Refining a helical minibinder against a DUF2384 domain-containing protein

The target was a DUF2384 domain-containing protein from Rhodanobacteraceae, and the binder was a helical design of 86 residues.

Target sequence: MNAIEEGVLSMHNSESFKHMGARLEELHAAREQAAFAAFSMLEERWNEFSDMLIIGLGDRTRAVWWMCTRQRSLEGKNAYQVIADGEQDRLWDVVEDLCGTQEC

Starting binder: DEDEERTEEFKILAKILIEIIEEEIEFIGDENDESREVIEELEKIAEEIKEEIKKDDNEDELLIVLLKLLDIIEELIEMIILLGDQ

Backbone model:
């Protein structure tokens, strides 16, 4: 009786933890898919910029995540928010500086 | 051709992502009243995104769709983490 109840309660806690973990895994995968897809579209629309960013960071995957990360140099916005605000020239200047004195 | 094929692949991805978002919104919305107001806002945004996906596709609009999906997904991740802290 008590052992069965403890088993059920333990299984209940384990199931709740598994559920939260499964949902987070699914959302993290969805976030990754969206981030890479958005970068693919950026590469199509503005390949000069995306190439410069990849060179500056040395890795396409790092460039993908840099675009989605809030940056102090962008006043707390991520790069996609800066593009949405129409401030592409500012974004260009920031990434040019990131390339360590411009030779991207 | 490749441009049309790539655009169709992005539309398929966006539809999949919005389905995941809607499923999570419904799950979170069943959990407590405190999240209700945020969930209603996310549902409104999700519906707007579905309408944007249906329009004639130019690639600029699809990029905007993906960016909105990213924002919603990050907010859902935060909300699920908060639910786990209860």
């Amino acid at each position: 009786m008590n052992a069965i109840e403890e088993g059920v309660l333990s299984m209940h806690n384990s199931e709740s933890f598994k559920h939260m973990g499964a949902r987070l895994e699914e959302l993290h995968a969805a976030r990754e898919q969206a981030a890479f897809a958005a970068f693919s579209m950026l590469e199509e629309r503005w390949n000069e910029f995306s190439d410069m960013l990849i060179i500056g960071l040395g890795d396409r995957t790092r460039a993908v995540w840099w675009m989605c990360t809030r940056q102090r140099s962008l006043e707390g916005k991520n790069a996609y928010q800066v593009i949405a605000d129409g401030e592409q020239d500012r974004l260009w200047d920031v990434v040019e500086d990131l390339c360590g004195t411009q030779e991207c | 051709d490749e441009d049309e094929e790539r655009t169709e692949e992005f539309k398929i991805l966006a539809k999949i992502l919005i389905e995941i978002i809607e499923e999570e919104i419904e799950f979170i919305g069943d959990e407590n009243d405190e999240s209700r107001e945020v969930i209603e806002e996310l549902e409104k945004i999700a519906e707007e995104i579905k309408e944007e996906i249906k329009k004639d596709d130019n690639e600029d609009e699809l990029l905007i769709v993906l960016l909105k999906l990213l924002d919603i997904i990050e907010e859902l991740i935060e909300m699920i983490i908060l639910l786990g802290d209860q």

The site was almost entirely helical. Most of it ran from His19 to Arg45 of the target, a stretch in which leucines, methionines and a cluster of alanines lie among arginines, glutamates and histidines. Cys68, the loop residue Arg70, Tyr80, Gln81 and Ile83 completed it.

All structures and outcomes here were computed, and no affinity was measured. Each round made one change to the best design so far, called the parent. The first parent was the starting binder, which could not be placed on the target with any confidence.

Round 1. Phenylalanine in place of Leu17, in the binder's first helix, was likely a setback. Neither the parent nor the variant settled into a reliable position on the target, so there were no contacts to compare. A rigid aromatic ring needs more room than leucine, but whether that mattered could not be seen. Leu17 stayed.

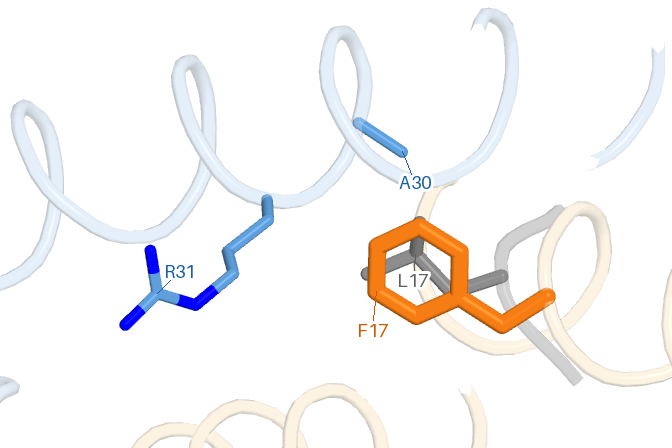
Phenylalanine in place of binder Leu17 near target Ala30 and Arg31, with the old side chain gray, the new one orange and the target's residues blue. The close-ups each come from a single predicted structure, whose polar contacts are dashed; the text counts only contacts that most of the models share.

Round 2. The variant with arginine in place of Ile73, in the binder's third helix, was compared with the parent, and its predicted binding was judged worse. The docking was again uncertain for both. Putting a long, charged side chain where a compact hydrophobic one had been may have disturbed packing, though no contact was available to support that reading. The change was dropped.

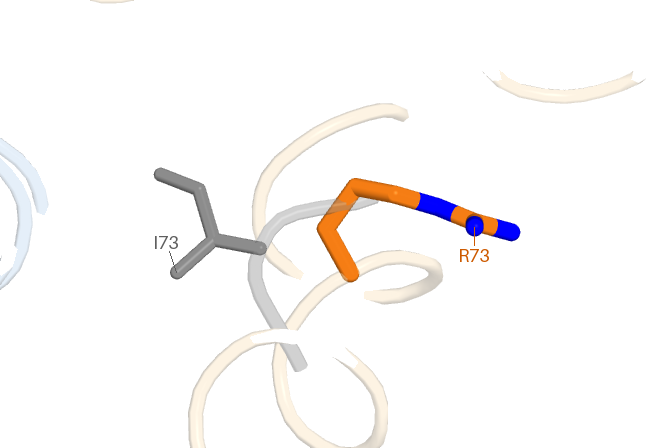
Arginine in place of binder Ile73, with no target residue near enough to be drawn.

Round 3. Here serine in place of Asp1, at the binder's amino terminus, raised predicted binding. The complex could now be modelled with confidence, yet Ser1 itself made no consistent contact with the target. The change removed a negative charge from a very acidic end of the chain, which may have helped indirectly, but the contacts did not explain the gain. This variant became the parent.

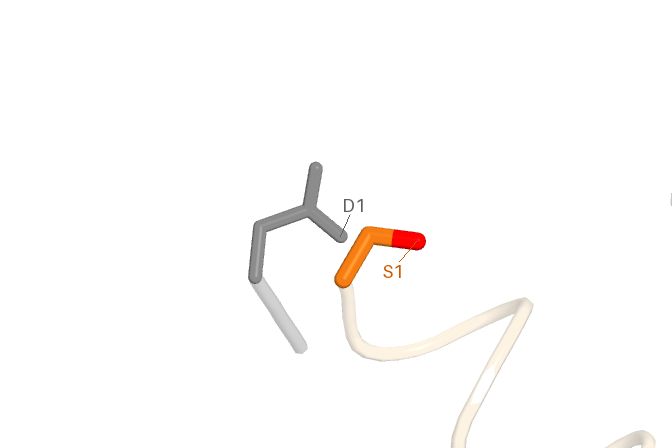
Serine in place of binder Asp1, with no target residue within drawing range.

Round 4. For methionine in place of Glu74, in the binder's third helix, the computed call was worse. In the parent, Glu74 lay against target Arg31 and formed a salt bridge with it. With methionine there, the binder no longer had a well-defined position. Methionine has the length to lie along an arginine but is a poor partner for its guanidinium group, so the loss of a polar pairing was a plausible cause. Glu74 was kept.

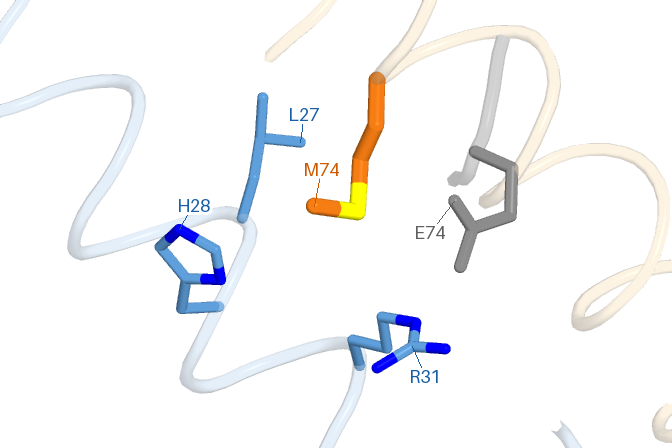
Methionine in place of binder Glu74, shown with target Leu27, His28 and Arg31.

Round 5. The predicted consequence of proline in place of Asp60, in the loop before the binder's third helix, was greatly weakened binding. Asp60 had only grazed target Arg45, and the variant could not be docked reliably. So light a contact seemed too little to account for the loss. Proline restricts the backbone and lacks an amide hydrogen, so it may have distorted the approach to the helix, besides removing a negative charge near the arginine. The parent stood.

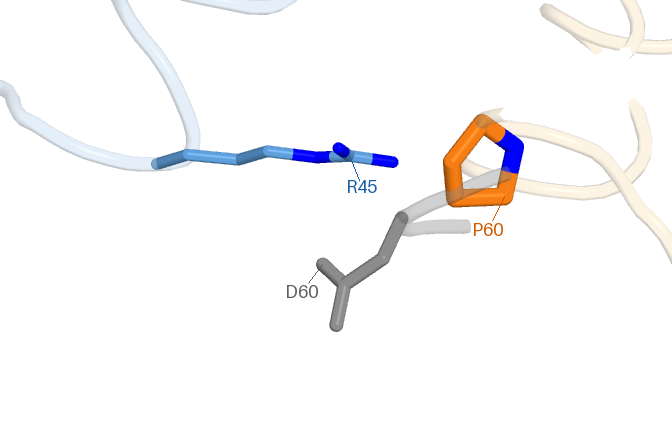
Proline in place of binder Asp60 near target Arg45, with the variant superposed on the parent's pose.

Round 6. Glutamate in place of Leu63, early in the binder's third helix, was likely a step backward. Leu63 had rested on target Met41, and with glutamate the placement of the binder became doubtful. A carboxylate is costly to strip of water and gains little from lying against methionine, which suggested that this position needed a nonpolar side chain. The change was not taken forward.

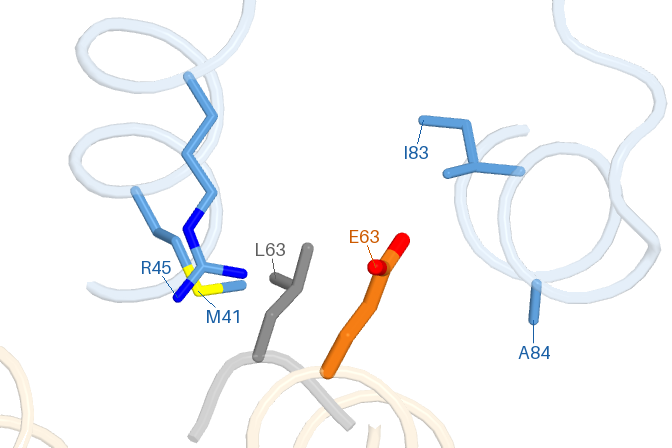
Glutamate in place of binder Leu63, shown with target Met41, Arg45, Ile83 and Ala84.

Round 7. With tryptophan in place of Phe10, in the binder's first helix, the modelled binding was judged poorer than the parent's. Phe10 had no persistent contact with the target in this parent, yet the variant lost its defined binding position. The larger indole may have crowded the binder's own helices or the edge of the interface, but the contacts left the cause open. Phe10 remained.

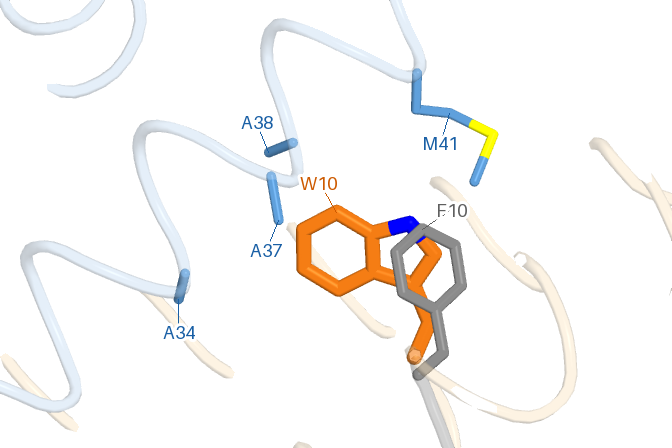
Tryptophan in place of binder Phe10, shown with target Ala34, Ala37, Ala38 and Met41.

Round 8. Here glutamine in place of the binder's Glu74 kept predicted binding about steady. The packing and salt bridge with target Arg31 gave way to a hydrogen bond with the same residue. The first helix also adjusted: binder Leu17 came against target Ala30 and Ala34, and binder Glu24 against target Arg23. Meanwhile binder Arg6 left target Met41, binder Leu13 left target Ala30, and binder Glu2 moved away from the like charge of target Glu44. Set beside the methionine result, this suggested that Arg31 needed a hydrogen-bonding partner more than a full negative charge. With no gain, the parent kept Glu74.

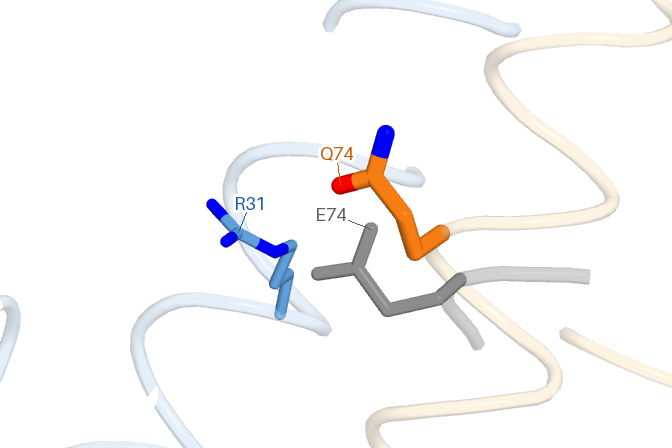
Glutamine in place of binder Glu74, beside target Arg31.

Round 9. For leucine in place of Ile77, in the binder's third helix, the computed verdict was much worse. Ile77 had packed against target Leu24 and Leu27, whereas the variant found no dependable docking. The two side chains have the same size and similar hydrophobicity, so shape was the likely issue. Isoleucine branches at the beta carbon, next to the backbone, while leucine carries its fork farther out, where it may have fitted poorly. Ile77 was retained.

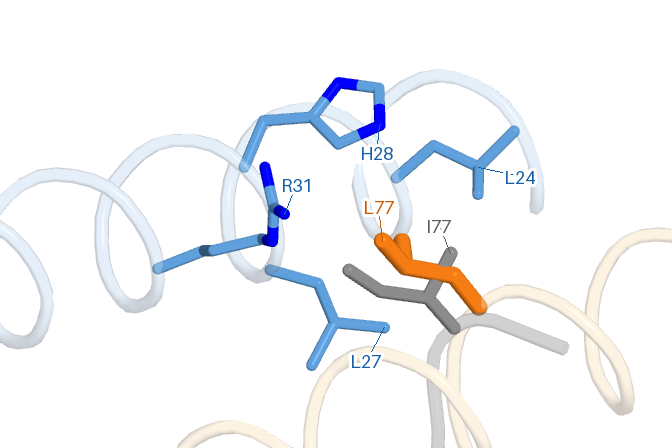
Leucine in place of binder Ile77, shown with target Leu24, Leu27, His28 and Arg31.

Round 10. Arginine in place of Glu24, in the binder's first helix, had the predicted effect of sharply weakening binding. Glu24 had packed against target His19, hydrogen-bonded to it and made a salt bridge with target Arg23. No trustworthy complex emerged for the variant. Reversing the charge presumably turned the attraction to Arg23 into repulsion and took away the acceptor for the histidine as well. The change was discarded.

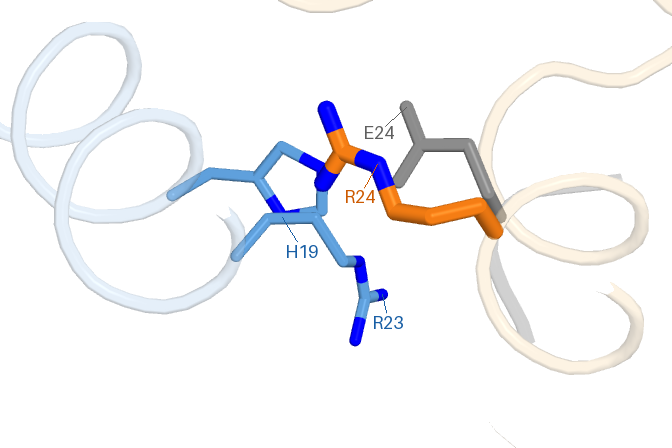
Arginine in place of binder Glu24 near target His19 and Arg23, with the variant superposed on the parent's pose.

Round 11. Phenylalanine in place of the binder's Leu63 was likely a large improvement. Leucine had reached only target Met41, whereas the ring kept that contact and extended to target Leu42, Arg45 and Tyr80. Farther along the helix, binder Glu78 gained a salt bridge with target Arg70. The ring appeared to occupy a largely nonpolar recess that leucine had left partly empty, a reading that also fitted the poor showing of glutamate there. This variant, carrying Ser1 and Phe63, became the parent.

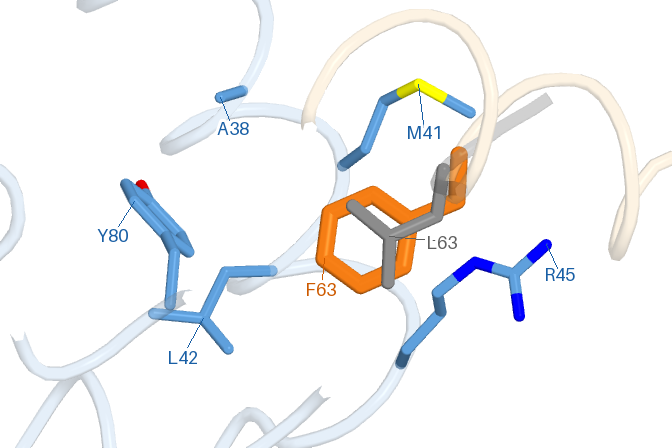
Phenylalanine in place of binder Leu63, among target Ala38, Met41, Leu42, Arg45 and Tyr80.

Round 12. The variant with methionine in place of the binder's Leu17 was set against the new parent, and its predicted binding was judged far worse. Leucine had just brushed target Leu27 and Ala30, and methionine packed properly against Ala30. Its neighbors shifted, however. Binder Leu13 moved from target Ala30 to Gln33, binder Arg6 lost target Met41, and binder Ile20 lost target Arg23. Binder Glu24 now lay against Arg23 but came close to the like charge of target Glu26. As phenylalanine had also fared badly here, leucine may have been what let the first helix seat well, and it stayed.

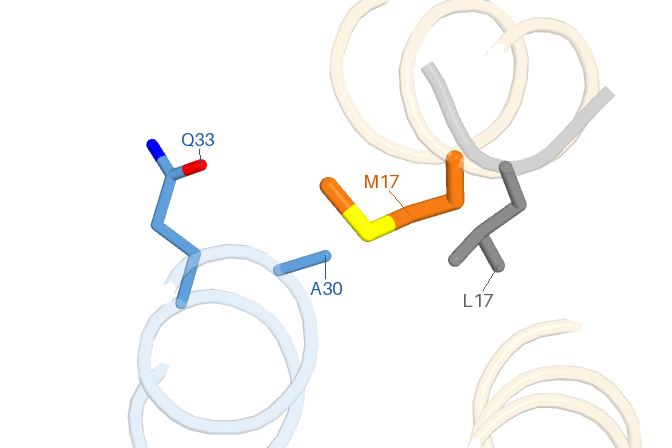
Methionine in place of binder Leu17, shown with target Ala30 and Gln33.

Round 13. Here tyrosine in place of Glu23, in the binder's first helix, lowered predicted binding. The glutamate had formed a salt bridge with target Arg23 while sitting near the like-charged target Glu26. Tyrosine gave up both and only skimmed target His19. Binder Arg6, Leu13 and Leu17 gained packing on target Glu44, Gln33 and Ala30, respectively, but lost were the contacts of Arg6 with target Met41, Leu13 with target Ala30 and binder Ile20 with target Arg23. The salt bridge seemed to be worth more than the repulsion cost, and Glu23 was kept.

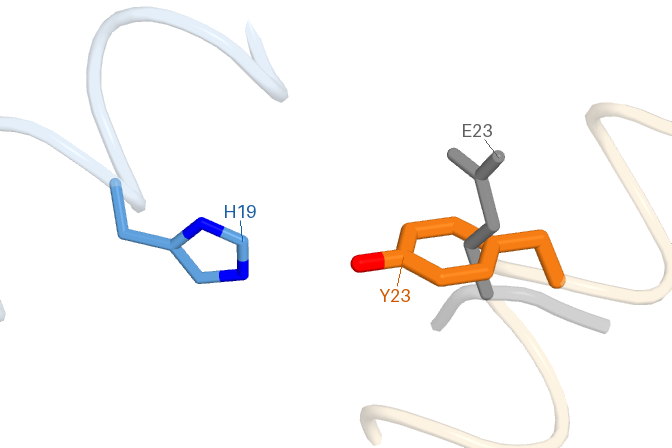
Tyrosine in place of binder Glu23, near target His19.

Round 14. For phenylalanine in place of Leu66, in the binder's third helix, the computed call was better. Leucine had covered target Ala34, Ala37 and Ala38. The ring stayed on Ala34 and Ala37 and traded Ala38 for Met41. Binder Phe10 gave up a contact it had by then made with Met41, while binder Arg6 gained a hydrogen bond to target Ser40 and binder Leu13 reached target Gln33. Alanines leave a shallow, open surface on a helix, and a broad ring probably suited it while also reaching the methionine. Phe66 joined Ser1 and Phe63 in the parent.

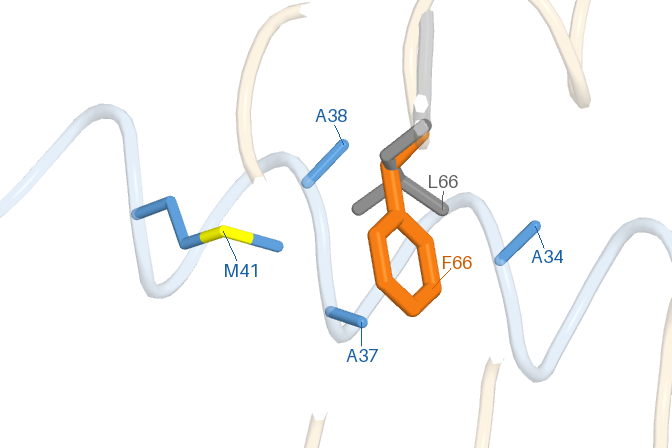
Phenylalanine in place of binder Leu66, shown with target Ala34, Ala37, Ala38 and Met41.

Round 15. The predicted consequence of threonine in place of the binder's Ile77 was essentially preserved binding. Isoleucine had packed on target Leu27 and His28 in this parent, and the smaller threonine made only glancing contact with target Leu24 and Leu27. Binder Ile73 picked up Leu27, binder Glu74 switched its salt bridge from target Arg31 to Arg70, and binder Ile20 lost target Arg23. Threonine shares isoleucine's beta branch, so shape may have mattered more than bulk, although leucine had been tried in an earlier parent. Ile77 stayed.

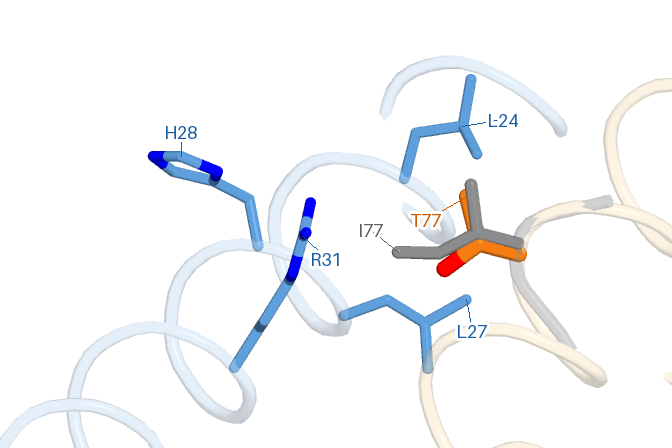
Threonine in place of binder Ile77, shown with target Leu24, Leu27, His28 and Arg31.

Round 16. Phenylalanine in place of Leu13, in the binder's first helix, was likely a major setback. The ring touched the same target residues as leucine, Ala30, Gln33 and Ala34, and the losses came elsewhere. Binder Arg6 lost its hydrogen bond to target Ser40, binder Phe66 came off target Ala34, and binder Leu70 came off target Cys68. The extra bulk probably acted as a wedge, holding other parts of the binder away from the surface. The change was dropped.

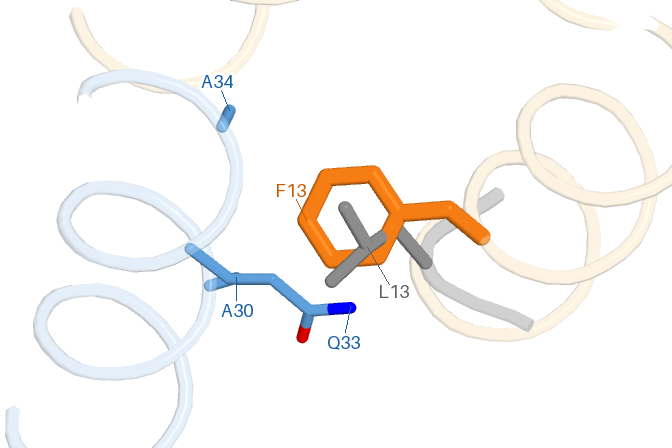
Phenylalanine in place of binder Leu13, against target Ala30, Gln33 and Ala34.

The best design overall was the one from round 14, with serine in place of Asp1 and phenylalanine in place of both Leu63 and Leu66. Its predicted binding was far better than that of the starting binder, and its interface was modelled with confidence.

Final binder: SEDEERTEEFKILAKILIEIIEEEIEFIGDENDESREVIEELEKIAEEIKEEIKKDDNEDELFIVFLKLLDIIEELIEMIILLGDQ

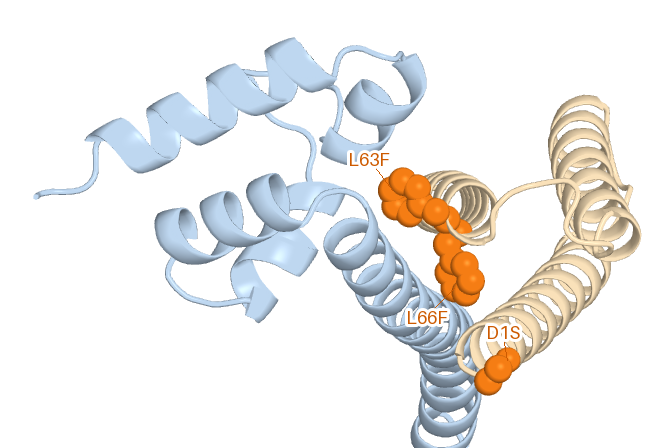
The whole final complex, with the target pale blue, the binder pale orange and the side chains that differ from the start as orange spheres.

For this target, the predictions favored a hydrophobic face built from the binder's first and third helices, with polar partners around it. Aromatic rings suited binder position 63, against target Met41, Leu42, Arg45 and Tyr80, and position 66, over target Ala34, Ala37 and Met41. Leucine was preferred at binder positions 13 and 17, near target Ala30, and a beta-branched residue at 77, beside target Leu27. Binder Ile73 was worth keeping, and Ile20, Leu70, Ile80 and Ile81 extended the nonpolar face, though these last were never varied.

Among the polar positions, the predictions favored glutamate at binder 23 and 24, facing target Arg23 and, for 24, His19, and either glutamate or glutamine at 74, facing target Arg31. Serine was preferred to aspartate at the amino terminus, for no reason visible at the interface. The predictions argued against larger rings at binder 10, 13 and 17, methionine at 17 or 74, leucine at 77, proline at 60, a charge like those tried at 63 and 73, and any loss of the acids that meet target Arg23.